# Nanobody substitutions at the surface of a Bacteroidota endonuclease

## The starting design

The target was an endonuclease from Bacteroidota, possibly a single domain of the full protein, and the binder was a 126-residue nanobody (VHH). All structures and binding effects described here were computed rather than measured.

Target sequence: MGKNGYVYIVSNTHRTMFYIGVTSDLESRAYQHENGLMKGFSKKYNCVDLIYYEVFNHIEPAIAREKVLKKWKREWKERIILEMNPEMRRLNDEVFRFN

Starting nanobody: QVQLQESGGGLVQAGGSLRLSCAASGSFSYNGYIGWYRQAPGKEREFVAGITLLGNTNYADSVKGRFTISRDNAKNTVYLQMNSLKPEDTAVYYCAVRVLIPGGPDTPPQPPIDYWGQGTQVTVSS

The predicted pose of the binder on its target:
Amino acid sequence: MGKNGYVYIVSNTHRTMFYIGVTSDLESRAYQHENGLMKGFSKKYNCVDLIYYEVFNHIEPAIAREKVLKKWKREWKERIILEMNPEMRRLNDEVFRFN
Amino acid sequence: QVQLQESGGGLVQAGGSLRLSCAASGSFSYNGYIGWYRQAPGKEREFVAGITLLGNTNYADSVKGRFTISRDNAKNTVYLQMNSLKPEDTAVYYCAVRVLIPGGPDTPPQPPIDYWGQGTQVTVSS
């Protein structure tokens, strides 16, 4: 039995940049983004707001999913984000309702 | 394919307590939100409580202060602790998730599919 995998998207304040990641520990990874502890693209563009995530019951399908999302054009990423989070609010502290 | 297993229903006297469980298993992906709903005979299904992956909760007004939702992410299981039960809480209780449809790099996203459990009966006698 493997750990759960999580695919996620963090974004900057103006929602102009999306960073896609995968992790086995979403809470820890979100903390790292929020506190500027990541390197590379997400730190460079201040992508600290978690706006989207997916839960997989194994890490391998999550890794495959991350690769798919990284190839998608912005419009397709926006569709999945808006379906679950229409206002692109920070999910770190926001209540998410099943609609 | 996803499987949702509710458990913990039964017959209890007014003022009593029950703890419902909803375990998700199988191969799936979802948005991390698990909701509880209930349906009494002759009535529409109504929202009871929900919890996000990160632990944020929401409740219907009729159950606030009496019901508590919690989760164990390692087990993909959500619990509904129901205290101070009343006869009007009598219903079949369902858990539900929204399952994501995986795609490929050249396939546009598809809307998620709602999956419901089979339901567990809660009966509160006066």
């Amino acid at each position: 039995m493997g750990k759960n995998g999580y695919v996620y998207i963090v974004s900057n304040t103006h929602r102009t940049m999306f960073y896609i990641g995968v992790t086995s520990d979403l809470e820890s990874r979100a903390y790292q983004h929020e506190n500027g502890l990541m390197k590379g693209f997400s730190k460079k563009y201040n992508c600290v707001d978690l706006i989207y995530y997916e839960v997989f019951n194994h890490i391998e399908p999550a890794i495959a999913r991350e690769k798919v999302l990284k190839k998608w054009k912005r419009e397709w990423k926006e569709r999945i984000i808006l379906e679950m989070n229409p206002e692109m609010r920070r999910l770190n502290d926001e209540v998410f309702r099943f609609n | 394919q996803v499987q949702l297993q509710e458990s913990g229903g039964g017959l209890v006297q007014a003022g009593g307590s029950l703890r419902l469980s909803c375990a998700a298993s199988g191969s799936f992906s979802y948005n991390g939100y698990i909701g509880w709903y209930r349906q009494a005979p002759g009535k529409e299904r109504e929202f009871v409580a929900g919890i996000t992956l990160l632990g944020n909760t929401n409740y219907a007004d009729s159950v606030k202060g009496r019901f508590t939702i919690s989760r164990d992410n390692a087990k993909n299981t959500v619990y509904l602790q129901m205290n101070s039960l009343k006869p009007e809480d009598t219903a079949v209780y369902y858990c539900a998730v929204r399952v994501l449809i995986p795609g490929g790099p050249d396939t546009p996203p598809q809307p998620p599919i709602d999956y419901w459990g089979q339901g567990t009966q809660v009966t509160v006698s006066s």

Residues are numbered sequentially along each chain, not by an antibody scheme. In the starting model, CDR1 lay along target V55, F56 and N57, with binder Y30 and target V55 hydrogen-bonded backbone to backbone. In CDR2, binder L53 rested against target Y6, Y53 and V55. CDR3 reached a largely helical face, where binder P105, P108, P109 and P112 met a patch formed by target K71, W72, W76, R79, I80 and E83. Binder R98 formed a salt bridge with target E83.

Each variant was built on the best design available at that point, called the parent sequence, and compared with it. All substitutions were in the binder.

## CDR1 and the neighbouring loops

The combination N31R, Y33H and L100G was predicted to be very harmful, and the variant could not be placed reliably on the target. In the parent, binder N31 had grazed target Y53, V55, M84 and F96, binder Y33 had leaned on target F96 and R97, and binder L100 had met target E54. A long cation beside mostly nonpolar residues, or the loss of the leucine side chain, may have contributed.

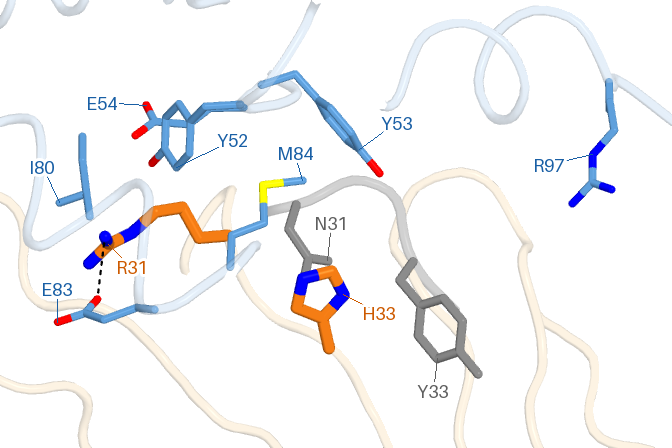
N31R and Y33H near target Y52, Y53, E54, I80, E83, M84 and R97, with old side chains in gray, new ones in orange and target residues in blue. Only one of the repeated predictions is pictured each time, with dashes for its possible hydrogen bonds; the description keeps to bonds found in a majority of the models.

S29T with L53R was predicted to destabilize the complex severely, leaving no dependable binding geometry. Binder S29 had sat against target F56, and binder L53 against target Y6, Y53 and V55. Arginine plausibly suited that aromatic and aliphatic patch poorly, although its effect was not separated from that of threonine.

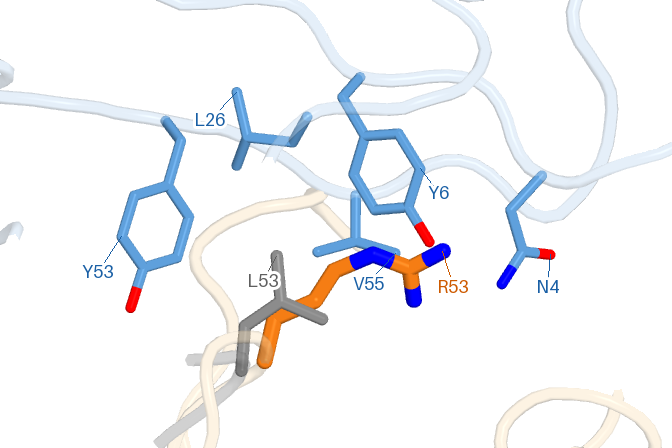
L53R, laid onto the parent's pose, with target N4, Y6, L26, Y53 and V55.

With G26A, T52V and G104S, the modelled interface deteriorated sharply. Binder positions 26 and 104 kept their backbone hydrogen bonds to target N57 and W72, while position 52 lost its faint contact with target Y53, V95 and F96. Elsewhere, the R98 salt bridge to target E83 disappeared, as did the bonds from binder framework residues N73 and N76 to target N4. Replacing flexible glycines may have strained the loops.

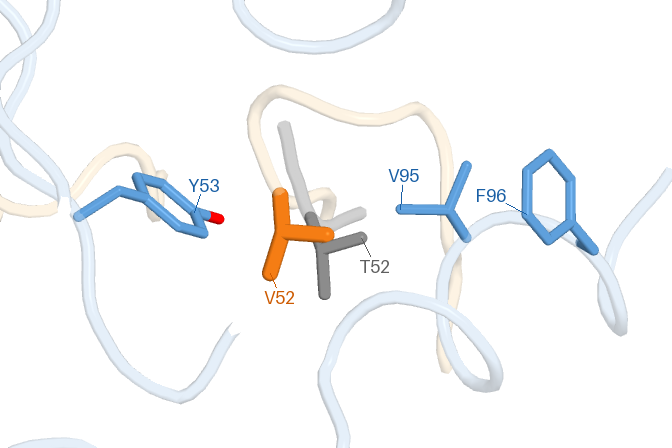
T52V beside target Y53, V95 and F96.

F28N alone was predicted to be harmful. The binder's phenylalanine had rested against target N57, whereas asparagine only brushed V55 and N57, and binder G26 lost its backbone bond to N57. The ring probably helped hold this stretch of CDR1 against the target loop.

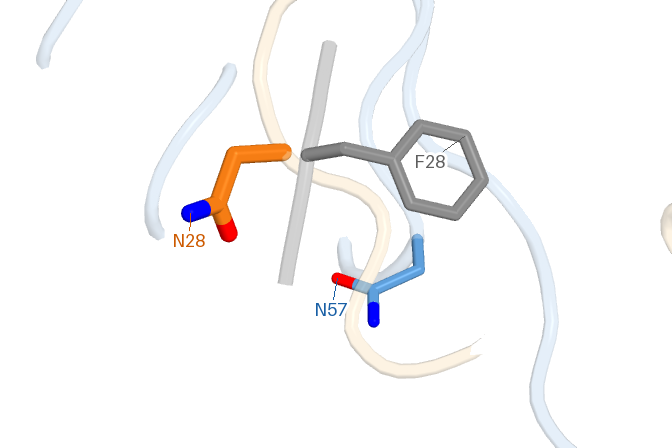
F28N next to target N57.

Pairing S29I with G32D was predicted to destabilize the complex greatly, and no trustworthy pose emerged. Binder S29 had contacted target F56, and binder G32 had lain just within reach of target Y53 and V55. Both substitutions added bulk close to the target strand, and aspartate may also have been repelled by target E54.

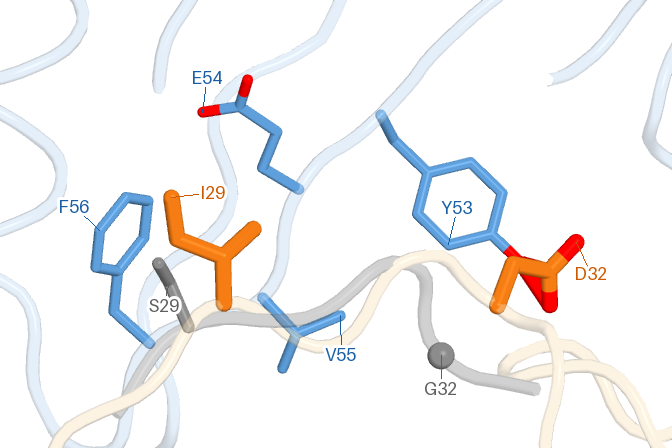
S29I and G32D along target Y53, E54, V55 and F56.

The variant carrying S29G, Y30R and D114S was predicted to be much less stable in complex, and its position on the target was uncertain. Binder S29 and Y30 had covered target F56 and V55, while binder D114 had only skimmed target F98. Glycine may have loosened the backbone pairing, and arginine put a charge where an aromatic ring had met valine.

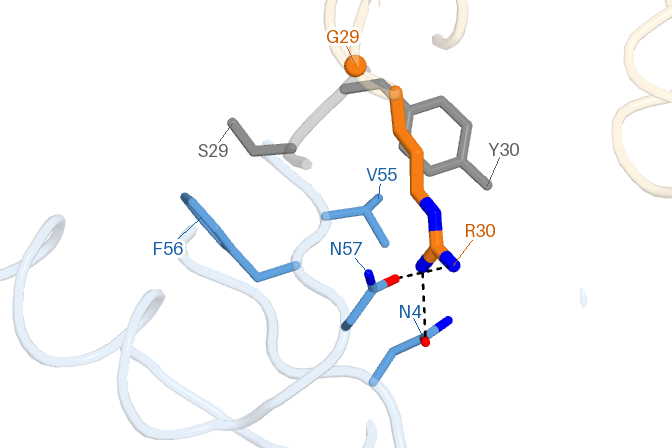
Y30R and S29G with target N4, V55, F56 and N57.

S27L together with P108I was predicted to be very harmful, with no reliable placement of the nanobody. Binder S27 had been marginal to target N57, but binder P108 had rested on target W76. Proline both fits well against aromatic rings and stiffens a loop, so its loss was a plausible, though unisolated, cause.

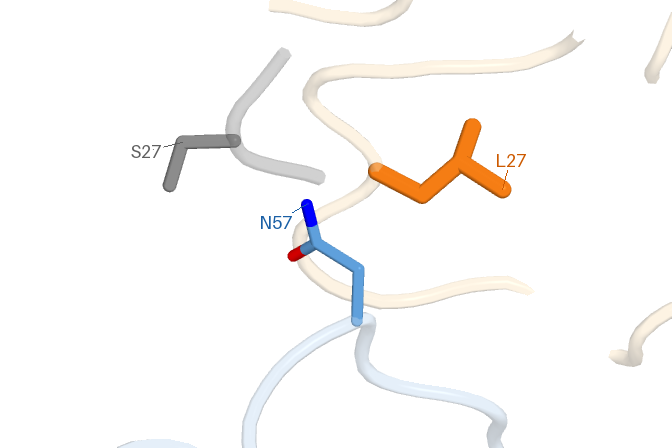
S27L, superimposed on the parent's pose, near target N57.

## The base of CDR3 and the surface around target F56

D114L was predicted to stabilize the complex, and this variant became the parent sequence. The binder's aspartate had made only glancing contact with target F98, and leucine made no persistent target contact, so the contacts did not explain the gain. An indirect effect of removing a charge at the base of CDR3 was possible.

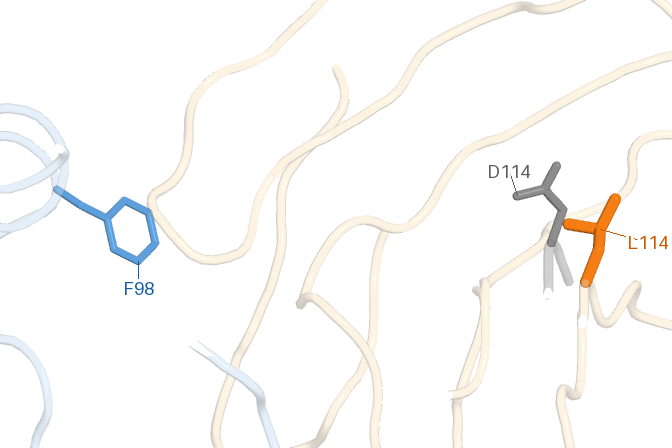
D114L near target F98.

The modelled interface deteriorated with S29Y. Tyrosine kept the serine's contact with target F56 and also reached P61, but neighbouring binder Y30 no longer rested against target V55. The larger ring apparently gained its reach at the expense of the adjacent residue's fit.

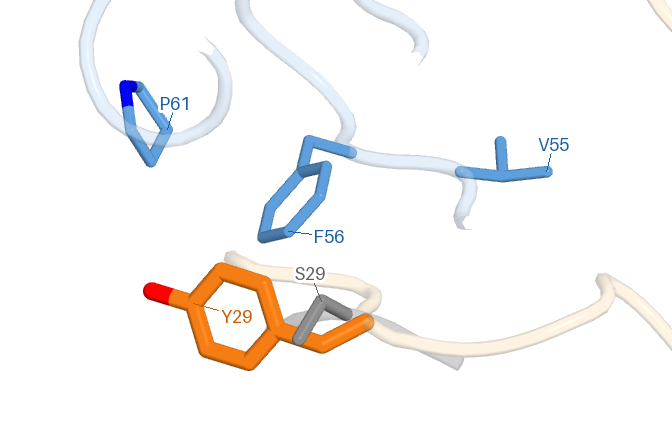
S29Y among target V55, F56 and P61.

S29A with T107V was predicted to be helpful, and both substitutions were carried forward. Binder A29 sat against target F56 as serine had, and binder V107, like threonine, only brushed target W72 and W76. Each replaced a hydroxyl-bearing side chain with a nonpolar one of similar size near aromatic rings. That may have been favorable, but the unchanged contacts did not show which mattered.

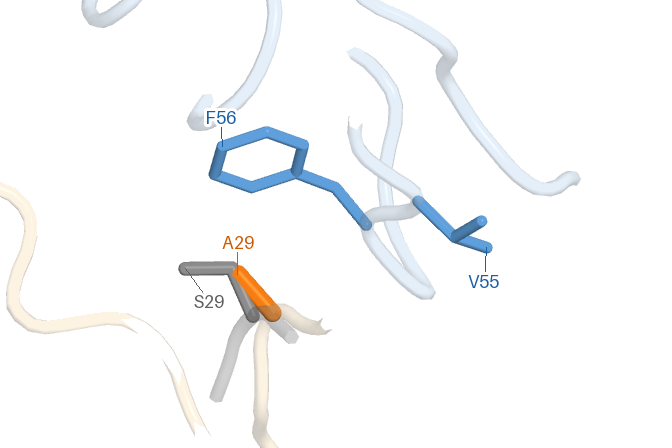
S29A beside target V55 and F56.

## The loop backbones and the helical face

When G26D, N58D and G104V were combined, the modelled interface deteriorated markedly. Binder positions 26 and 104 again kept their backbone bonds to target N57 and W72, position 58 had no lasting contact before or after, and binder N73 gained contact with target F98. These contacts did not account for the decline, although the same glycines had been replaced in an earlier unfavorable variant.

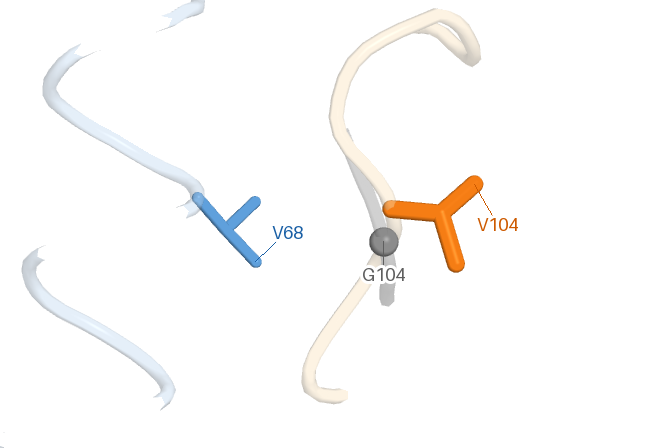
G104V near target V68.

T57E, R98Y and P108W together were predicted to destabilize the complex severely, and no credible pose was obtained. Binder T57 had lacked a consistent partner, but binder R98 had paired with target E83 and binder P108 had lain on target W76. Tyrosine could not supply the salt bridge, and tryptophan lacked proline's compact, rigid shape; either could have mattered.

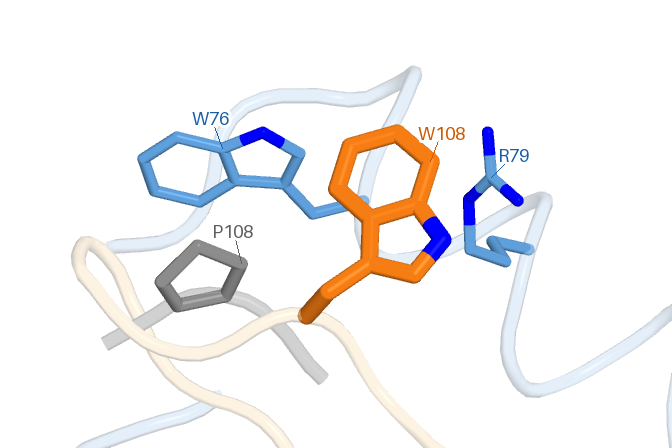
P108W with target W76 and R79.

Y30R with V107I was predicted to be strongly harmful. Binder R30 preserved both the backbone pairing and the packing with target V55, and binder I107 remained peripheral to target W72 and W76. However, backbone bonds from binder F28 to target N57 and from binder P102 to target R65, both present in this parent, were lost. The substitutions seemed to disturb their loops while keeping their own contacts.

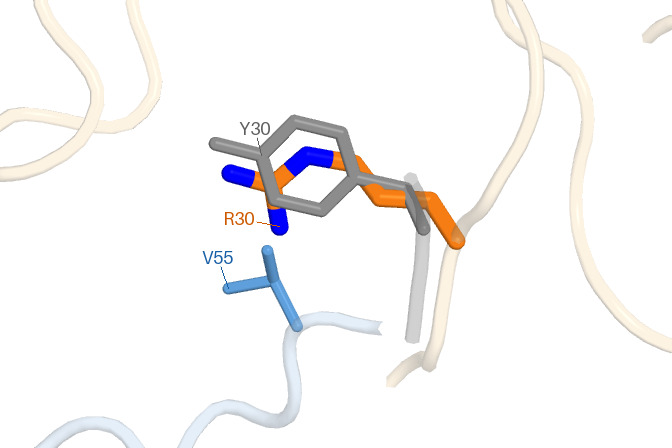
Y30R against target V55.

A large destabilization was predicted for F28I with G32N, and the binding geometry became uncertain. Binder F28 had bonded through its backbone to target N57, and binder G32 had grazed target V55. The result was consistent with a preference for phenylalanine at 28, limited room at 32, or both.

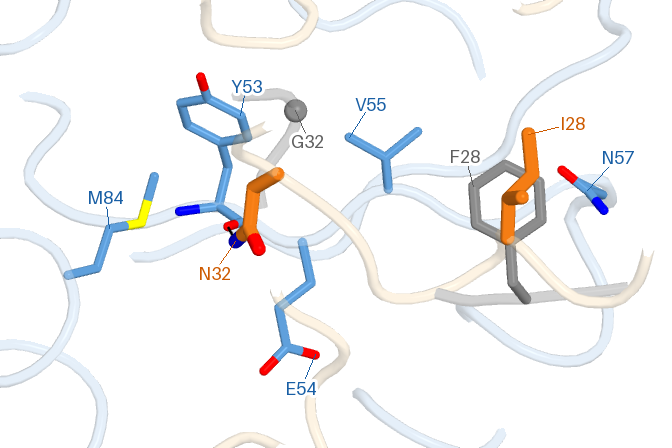
F28I and G32N with target Y53, E54, V55, N57 and M84.

Y33F with P109R was also predicted to be very harmful, giving no dependable pose. Binder Y33 had no persistent target contact in this parent, whereas binder P109 nestled among target W72, W76, R79 and I80. Arginine was the likelier cause, since it brought a long positive side chain into a largely hydrophobic site beside another arginine.

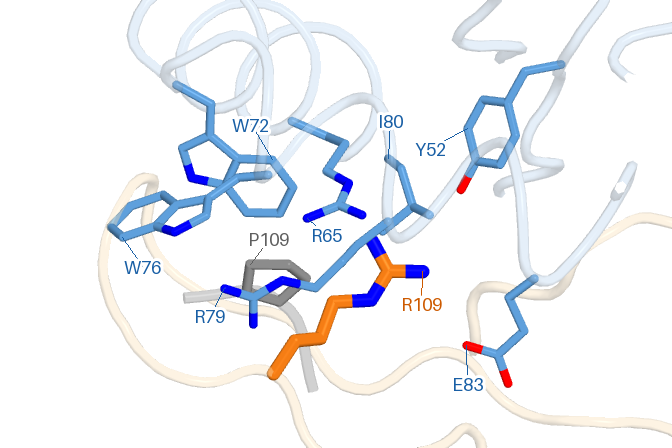
P109R, overlaid on the parent's pose, among target Y52, R65, W72, W76, R79, I80 and E83.

## The strand surface around target Y53

Y33D was predicted to be harmless but brought no clear benefit, and the parent sequence was kept. Unlike the parent's tyrosine, aspartate hydrogen-bonded to target Y53 and lay against Y53 and F96. Meanwhile, binder P102 lost its backbone bond to target R65, which may have offset the gain.

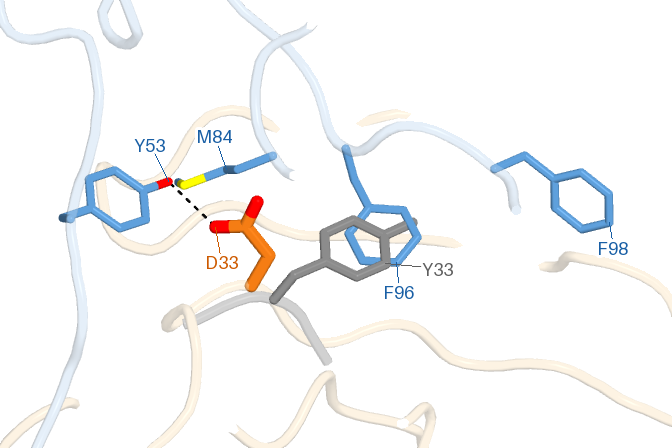
Y33D with target Y53, M84, F96 and F98.

The modelled interface improved with L53G, N56G and P102L, and all were carried forward. Binder G53 gave up most of the leucine's contact with target Y6, Y53 and V55, and binder position 56 exchanged a faint contact with target E94 for one with R97. Binder L102 retained the backbone bond to target R65 and added packing against F56 and R65. Binder N31 now lay against target Y53 and hydrogen-bonded to its backbone and to Y52. A slimmer CDR2 may have let CDR1 settle closer while leucine covered more nonpolar surface, but no single substitution could be credited.

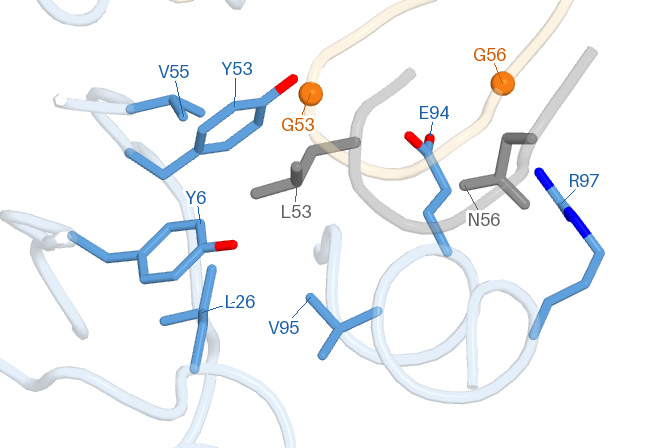
L53G and N56G with target Y6, L26, Y53, V55, E94, V95 and R97.

F28G, L54I and V107L were predicted to destabilize the complex greatly, and the variant was not retained. The pose shifted, and binder G28 only skimmed target V55, F56 and N57, losing the phenylalanine's packing and backbone bonds to N57. Binder position 54 moved from target Y53 and V95 to L26, E27, L50 and N92, while position 107 stayed peripheral to target W72 and W76. New bonds from binder G53 to target Y53 and from binder N76 to target N4 apparently did not compensate for these changes and the loss of binder N31's bonds to target Y52 and Y53.

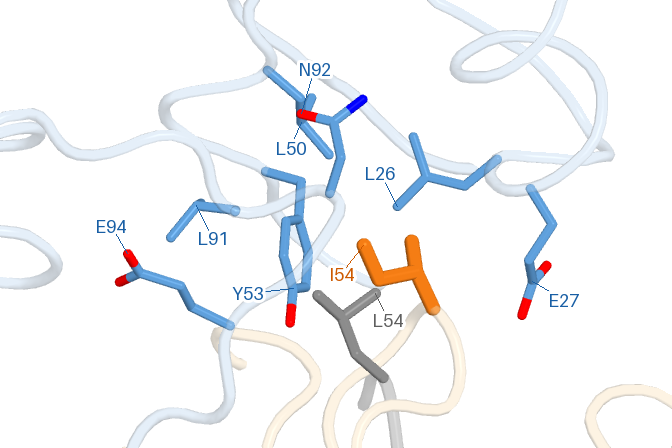
L54I with target L26, E27, L50, Y53, L91, N92 and E94.

## The resulting complex

The best design carried S29A, L53G, N56G, P102L, T107V and D114L. It was predicted to be far better than the starting design, and its interface was modelled with confidence.

Final nanobody: QVQLQESGGGLVQAGGSLRLSCAASGSFAYNGYIGWYRQAPGKEREFVAGITGLGGTNYADSVKGRFTISRDNAKNTVYLQMNSLKPEDTAVYYCAVRVLILGGPDVPPQPPILYWGQGTQVTVSS

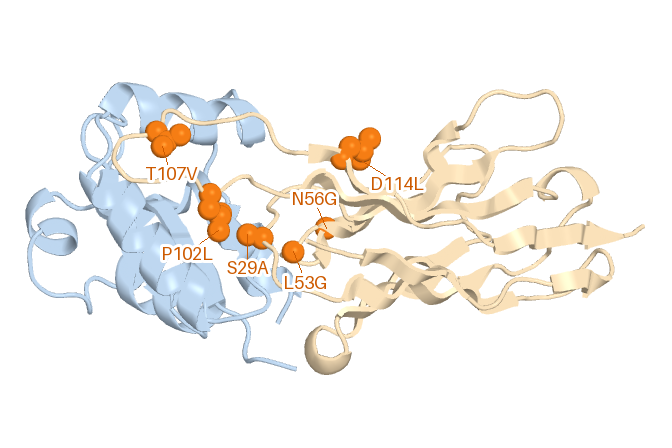
The whole final complex, with the target in pale blue, the binder in pale orange and side chains that differ from the start as orange spheres.

## What the predictions favored for this target

Along target Y52 to N57, the predictions favored a close-fitting CDR1. Binder G26, F28 and Y30 supplied backbone hydrogen bonds, with aromatic side chains preferred at 28 and 30. Position 29 suited a small side chain against target F56, and N31 provided polar partners for target Y52 and Y53. Nearby, binder L54, L100 and L102 covered target Y53 and V95, E54, and F56 and R65, respectively.

On the helical face, the favored designs kept compact prolines at binder 105, 108, 109 and 112, notably against target W72 and W76. They also kept binder G104 bonded to target W72 and the positive charge of R98 opposite target E83. Leucine was preferred to aspartate at binder 114, despite lacking a lasting target contact.

The clearest changes to avoid, each tested alone, were asparagine at binder 28 and tyrosine at 29. Evidence from combined substitutions also argued, less directly, against replacing binder glycines 26, 32 and 104 or prolines 108 and 109, and against arginine at 30, 31 or 53. New contacts were not enough in themselves, and the predictions favored adding them only where the existing backbone bonds and close fit were preserved.